The target is a NIPSNAP domain-containing protein from Acidimicrobiia: MSHLYEFRDYHFNGDFDAYKEWWKEGLAVLGARMDVLGVWFDCGIPARISGADPMPLPHGSANVTWVIRWDDLAQRDQTWEALQDNEEWIACAERHPGFEGYQHMSVRFLEQL

The starting design is a 93-residue minibinder: SQKERLKRRFNRFAEKNKGVDPGLMGAVLELLLSSNIESMSPEQLFWKAIYIMKALEEYSKKPKQTEEEHISFLRDKLGFSDEDVEKIMELLR

Computed backbone of the complex, before any changes:
Amino acid sequence: MSHLYEFRDYHFNGDFDAYKEWWKEGLAVLGARMDVLGVWFDCGIPARISGADPMPLPHGSANVTWVIRWDDLAQRDQTWEALQDNEEWIACAERHPGFEGYQHMSVRFLEQL
Amino acid sequence: SQKERLKRRFNRFAEKNKGVDPGLMGAVLELLLSSNIESMSPEQLFWKAIYIMKALEEYSKKPKQTEEEHISFLRDKLGFSDEDVEKIMELLR
């Protein structure tokens, strides 16, 4: 049975150290409810882009990527919908260092080879 | 609905943050409910609500909260238009 993979790519240019620290809590809260495969942060090596660059930002269009595995789109949608009213997630989101720091956010739905 | 979800979030926020002026919070909520929030995605509305609630909490700790400070807060921090700020101030009066 194949899985659905959700790749979330963000470019955050606020306080990056505070953002990484927040993600420790964010990952714990989100990981209790979804199968998070990983969260990755820009390590200081500039992005290498060939072809058109639709979002030319320092070090690429994304400086943080995280990946979630789902059974299907219905499970994904139901889980995110439930989070909208979840007290633990809301409290976690309230401690986020600032949503205004996001310059770009994209979500891709992929399948595994 | 997105409107019912927004009301629940503000009610939960009010219970947790007794220092926030309930009149100001109520006026901001009323303006949001009367605005075009149905055109926003659930994620956009979630984070907008979080931003507004954090700003309201921070503002509640300031020593001066006169009419002028309310207007500046609503316009400069929350980004409301002059028209929307006036609507909120009318609700407070």

The site is mostly helical. Target residues Trp89, Ile90, Ala93 and Phe99 form a nonpolar patch, bordered by acidic Glu81, Asp85, Glu87 and Glu94. The binder's third helix lays Phe46, Trp47 and Ile50 on the patch, while its first helix offers arginines and a lysine to the acids. All structures and binding effects here are computed predictions, not measurements.

## Variant 1

Problem: Are the binder swaps Y51H and E57K likely to harm binding?

Solution: No, they are predicted to help, and both are kept. Tyr51 only grazes target Glu100, and His51 has no steady partner. Lys57 brushes target Glu94, whereas Glu57 makes no lasting contact. These contacts explain little, though trading a negative charge for a positive one may suit the acidic surface.

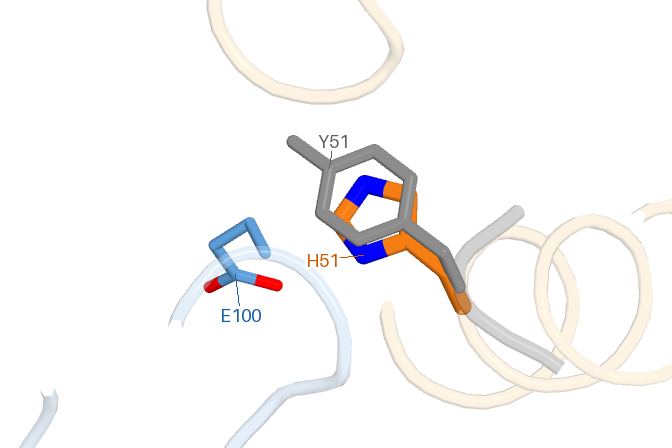
Y51H beside target Glu100, with the old side chain gray, the new one orange and target residues blue. The close-ups each come from a single predicted structure, whose polar contacts are dashed; the text follows the consensus of the predictions, so the two can differ.

## Variant 2

Problem: Might K16H with W47H make this a weaker binder?

Solution: Yes, it is predicted to be far weaker than the best design so far. Binder position 16 skims target Glu87 either way. Trp47 rests against target Trp89, Ala93, His96 and Phe99, while the smaller, more polar His47 meets Phe99 and Met105. Losing the broad indole ring is a plausible cause, though neither swap is tested alone.

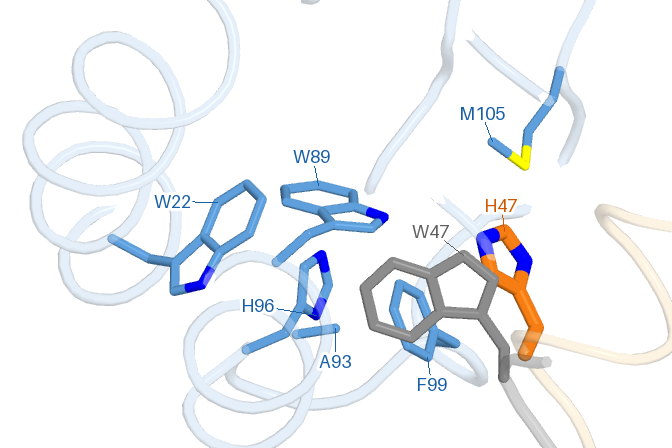
W47H among target Trp89, Ala93, His96, Phe99 and Met105.

## Variant 3

Problem: What's the binding verdict on F46L with W47F?

Solution: Unfavorable, with much weaker predicted binding. Binder Phe46 ordinarily nestles among target Gln84, Trp89, Ile90 and Ala93, with Trp47 alongside. Once both shrink, the binder cannot be placed reliably, so its new contacts are unknown. Being hydrophobic is apparently not enough for this pair.

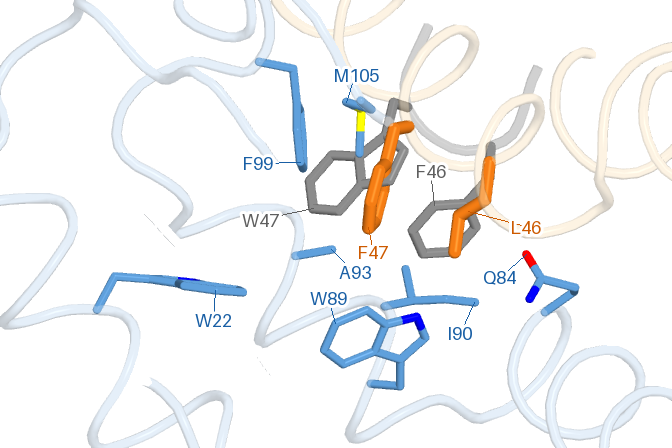
F46L and W47F near target Gln84, Trp89, Ile90, Ala93 and Phe99.

## Variant 4

Problem: Can you tell whether F46I with K57F improves or worsens binding?

Solution: It greatly worsens predicted binding, leaving no dependable bound arrangement. Binder Lys57 has only a glancing contact with target Glu94 to lose, so suspicion falls on position 46, where branched isoleucine may fit against target Trp89 less well than a flat ring.

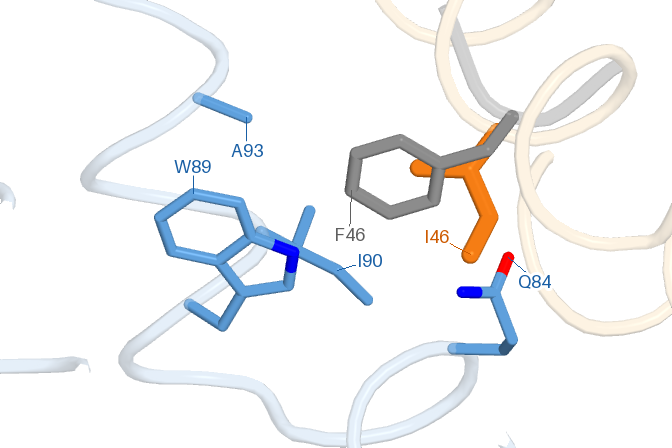
F46I laid onto the earlier design's pose, beside target Gln84, Trp89, Ile90 and Ala93.

## Variant 5

Problem: Does the binder bind better with R8L and F46L?

Solution: No, it is predicted to bind far worse, and its placement is uncertain. The swaps remove binder Arg8's salt bridge to target Asp85 and the Phe46 ring from the nonpolar patch. Both variants containing Leu46 fare badly, suggesting that the ring matters, although each carries a second swap.

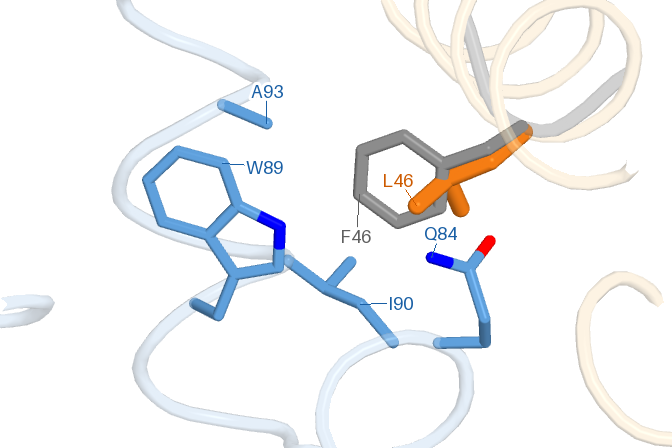
F46L laid onto the earlier design's pose, near target Gln84, Trp89, Ile90 and Ala93.

## Variant 6

Problem: Are R12Y, W47M and I50V together likely to be harmful?

Solution: Yes, predicted binding is weaker. Tyr12 replaces a salt bridge to target Glu87 with a hydrogen bond. Met47 keeps target Phe99 but exchanges Trp89, Ala93 and His96 for Tyr102 and Met105. Val50 retains target Ala93 and Glu94 and adds Phe99. The lost charge or reduced bulk may outweigh the new contacts.

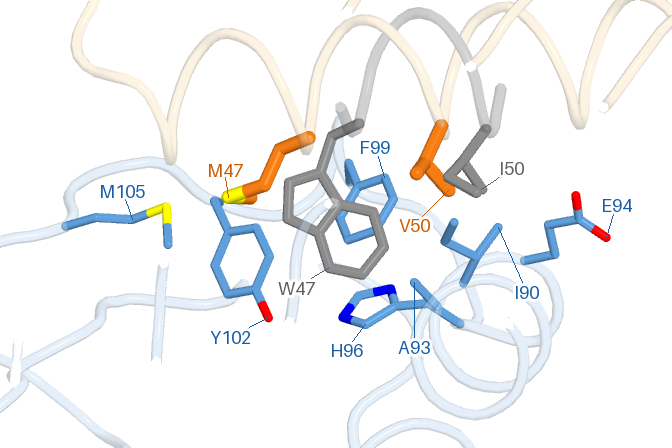
W47M and I50V with target Ala93, Glu94, Phe99, Tyr102 and Met105.

## Variant 7

Problem: Would you say R8Q with I50E makes a weaker binder?

Solution: Yes, far weaker in the prediction, with no trustworthy position on the target. Neutral Gln8 cannot keep the salt bridge to target Asp85. Glu50 puts a carboxylate where isoleucine lies against target Ala93 and Glu94, which probably means both burying a charge and repelling a neighbor.

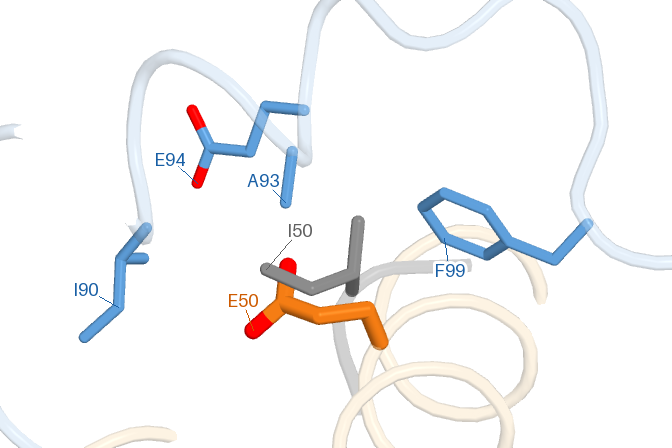
I50E beside target Ile90, Ala93, Glu94 and Phe99.

## Variant 8

Problem: What's the verdict on R5K with F46R?

Solution: Strongly unfavorable for predicted binding, and no convincing complex emerges. Lys5 preserves the charge with which Arg5 pairs with target Glu81 and Asp85. Arg46 is the more drastic swap, bringing a charged group to nonpolar target Trp89, Ile90 and Ala93, and is the likelier cause.

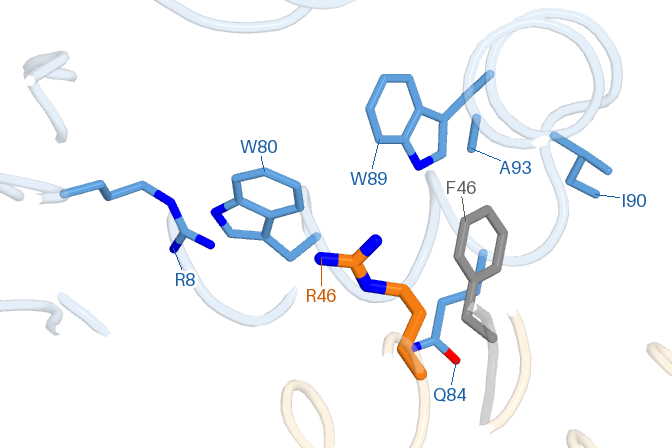
F46R among target Trp80, Gln84, Trp89, Ile90 and Ala93.

## Variant 9

Problem: Do R9Y and P42S improve or worsen binding?

Solution: They improve predicted binding, and both join the best design so far. Tyr9 keeps Arg9's hydrogen bond to the backbone of target Gln84 and also leans on Ile90. Where Pro42 just brushes target Gln84, Ser42 hydrogen-bonds to Glu81. Binder Arg12 additionally reaches target Ile90 and Glu94. Either the added packing or the new polar contacts could account for the gain.

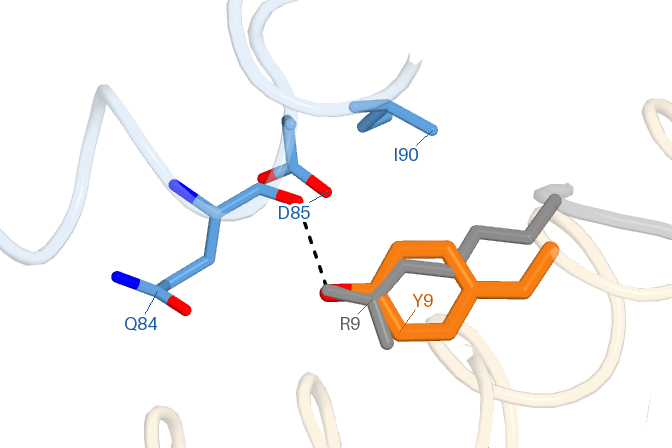
R9Y beside target Gln84, Asp85 and Ile90.

## Variant 10

Problem: Does the binder hold the target better with I50F and K54D?

Solution: Yes, better as modelled, and both carry forward. Phe50 keeps isoleucine's contacts with target Ala93 and Glu94 and extends to Phe99. Lys54 lies against target Glu94 and hydrogen-bonds to the His96 backbone; Asp54 instead sits against Gly98 and Phe99, bonding to the latter's backbone. Fuller coverage around target Phe99 may be the benefit, though the credit cannot be divided.

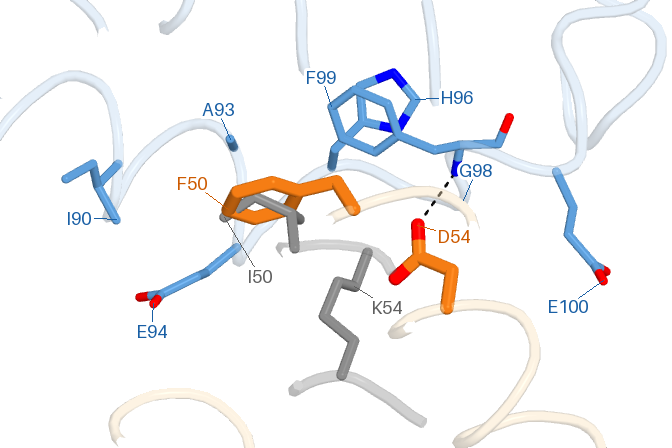
I50F and K54D with target Ala93, Glu94, His96, Gly98 and Phe99.

## Variant 11

Problem: Is F50D with A55T likely to hurt binding?

Solution: Yes, the predicted harm is large, and the binder has no reliable placement. Asp50 replaces the ring covering target Ala93, Glu94 and Phe99 with a short acid, echoing Glu50 in variant 7. Thr55 might also crowd target Glu100, which Ala55 touches.

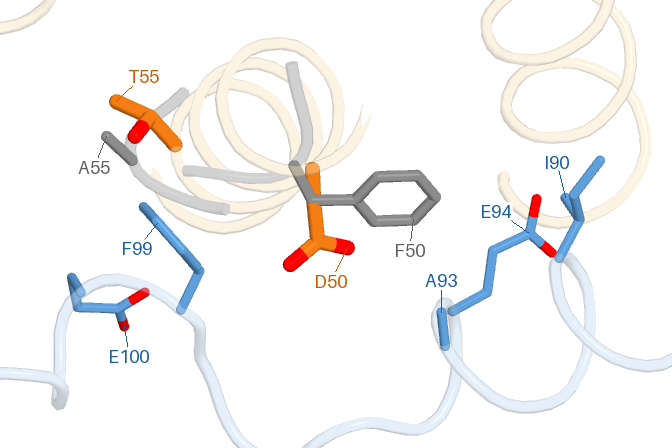
F50D and A55T near target Ala93, Glu94, Phe99 and Glu100.

## Variant 12

Problem: Could E43R with F46Y make the binder weaker?

Solution: Yes, it is expected to be much weaker. Binder Glu43 forms salt bridges with target Arg8 and Arg76. Arg43 loses both and brings a like charge near target Arg8, despite gaining a hydrogen bond to Gln84. Tyr46 keeps phenylalanine's partners, so charge reversal is the more evident explanation, though the added hydroxyl may cost something too.

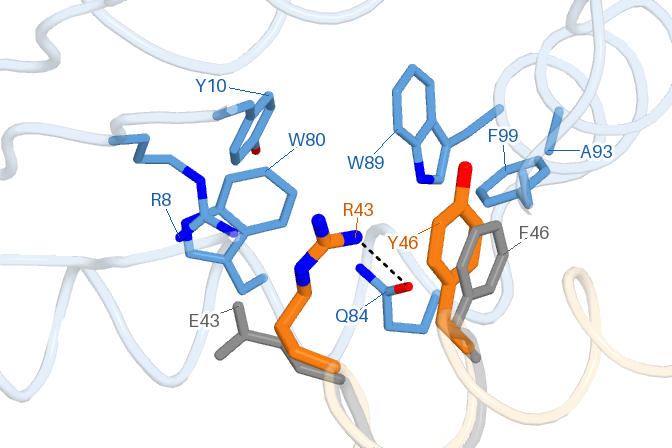
E43R and F46Y with target Arg8, Trp80, Gln84, Trp89 and Phe99.

## Variant 13

Problem: What's the binding verdict on R8H, E43N and F50L?

Solution: Unfavorable, with far weaker computed binding. His8 hydrogen-bonds to target Glu87, replacing a salt bridge there and a bond to the Asp85 backbone. Asn43 gives up target Arg8, Arg76 and Trp80. Leu50 retains the ring's partners, but binder Asp54 loses its hydrogen bond to target Phe99. Several losses probably add up.

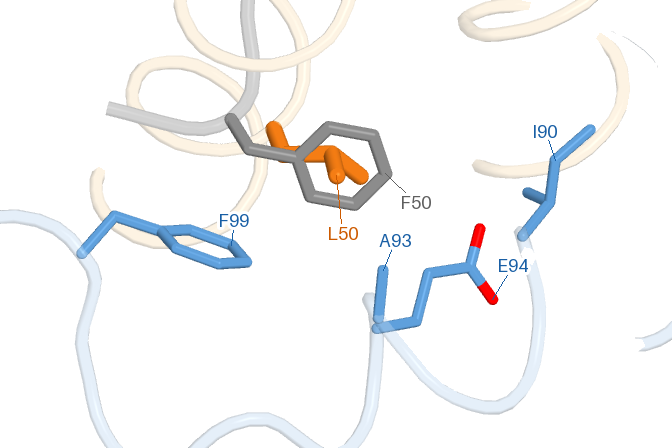
F50L beside target Ile90, Ala93, Glu94 and Phe99.

## Variant 14

Problem: Can you tell whether F50Y with D54E improves or worsens binding?

Solution: It sharply worsens predicted binding. Tyr50 stays on target Ala93 and Phe99 but leaves Glu94, while Glu54 reproduces Asp54's contacts. So small a change hardly explains the drop. The hydroxyl may be poorly accommodated, or the longer acid harder to hold in place.

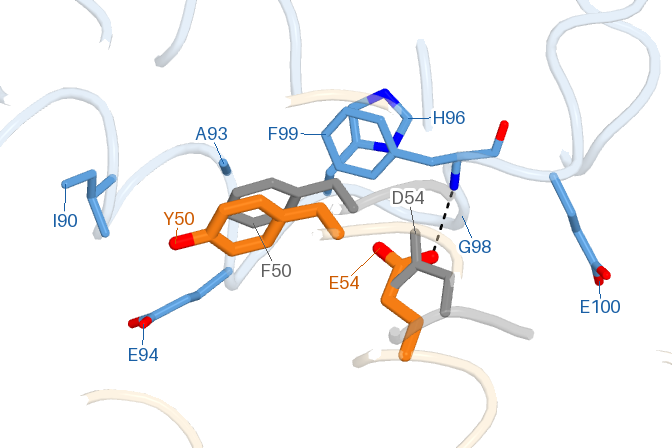
F50Y and D54E near target Ala93, Glu94, Gly98 and Phe99.

## Variant 15

Problem: Is binding better with R5V and R12K?

Solution: No, it is predicted to be far worse. Val5 touches target Gln84 but forfeits salt bridges to Glu81 and Asp85. Arg12 pairs with target Glu87 and Glu94 and rests on Ile90, whereas Lys12 only skims Glu87 and Ile90. Arginine's reach and broad charged tip seem to supply contacts that charge alone does not.

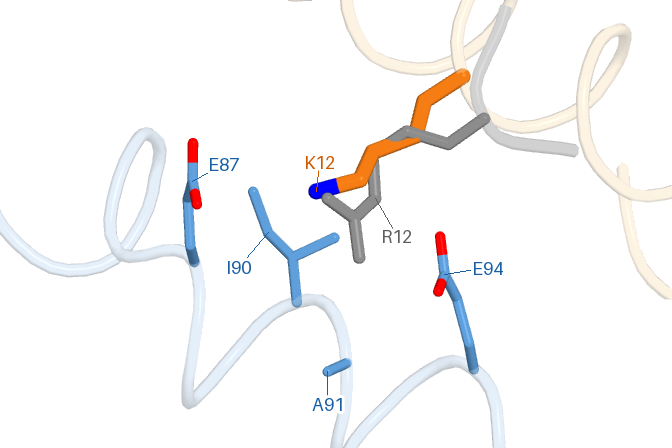
R12K among target Glu87, Ile90, Ala91 and Glu94.

## Variant 16

Problem: Are R5Y and F50Y likely to damage binding?

Solution: Yes, severely, according to the prediction. Tyr5 lies along target Glu81, Gln84 and Asp85, but offers a hydrogen bond to Glu81 in place of arginine's salt bridges. Tyr50 keeps target Phe99 while losing Ala93 and Glu94. Both Tyr50 variants thus shed packing, hinting that a hydroxyl is unwelcome here.

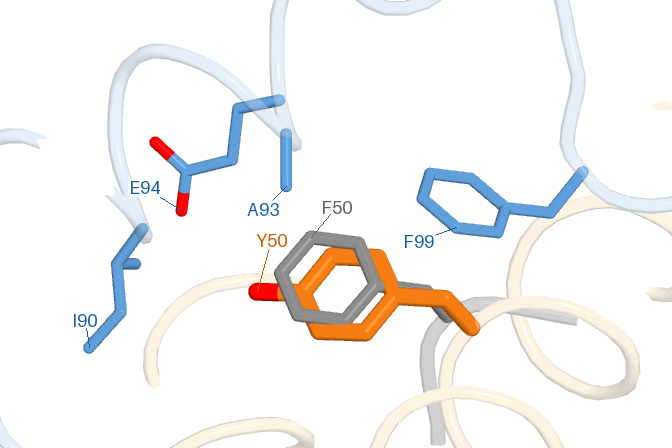
F50Y with target Ile90, Ala93, Glu94 and Phe99.

## Variant 17

Problem: Might Q2N, E30Q and Q44E make a weaker binder?

Solution: Not weaker; it is predicted to be stronger, in fact, and becomes the best design so far. None of these binder positions steadily touches the target before or after, and binder Glu43 even loses its salt bridge to target Arg8. The contacts do not explain this gain.

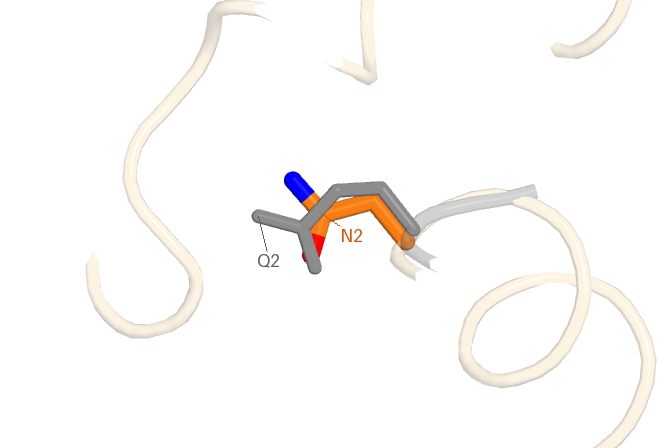
Q2N, with no target residue close enough to be drawn.

## Variant 18

Problem: What's the verdict on F46T with A55L?

Solution: Unfavorable: predicted binding is much weaker, and neither swap is kept. Thr46 hydrogen-bonds to target Gln84 but abandons the ring's packing against Gln84, Trp89 and Ala93. Leu55 grazes target Glu100, where Ala55 by now has no steady contact, which is probably scant compensation.

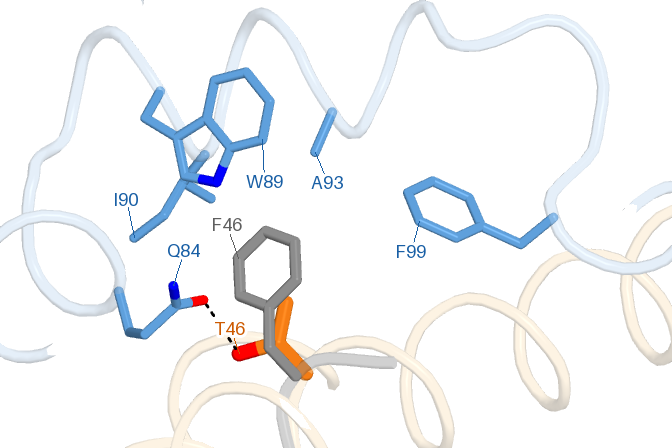
F46T among target Gln84, Trp89, Ile90, Ala93 and Phe99.

## What this target wants

The best design overall is variant 17, which carries Q2N, R9Y, E30Q, P42S, Q44E, I50F, Y51H, K54D and E57K. It is predicted to bind far better than the start, with a confidently modelled interface.

Its sequence is: SNKERLKRYFNRFAEKNKGVDPGLMGAVLQLLLSSNIESMSSEELFWKAFHIMDALKEYSKKPKQTEEEHISFLRDKLGFSDEDVEKIMELLR

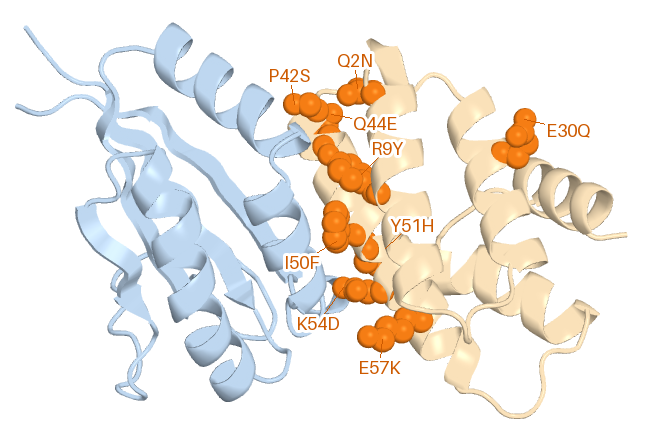
The final complex, with the target pale blue, the binder pale orange and side chains that differ from the start as orange spheres.

The predictions favor an aromatic core on the binder's third helix: Phe46 against target Gln84, Trp89 and Ala93, Phe50 across Ala93, Glu94 and Phe99, and Trp47, which ends up on Phe99, Tyr102 and Met105. Met47 reaches those same partners in a poorer variant, so size and shape may matter more than which residues are touched.

Around that core, they favor matching charges: binder Arg5 with target Glu81 and Asp85, binder Arg12 and Lys16 with target Glu94, and binder Glu43 with target Arg76. Hydrogen bonds complete the rim, from binder Arg8, Tyr9 and Asp54 to the target backbone and from binder Ser42 to target Glu81.

They disfavor smaller or charged replacements for the aromatic core, tyrosine at binder position 50, and loss of the acid at 43 or the arginines at 5, 8 and 12. Because every variant combines swaps, each of these single-position preferences remains an inference.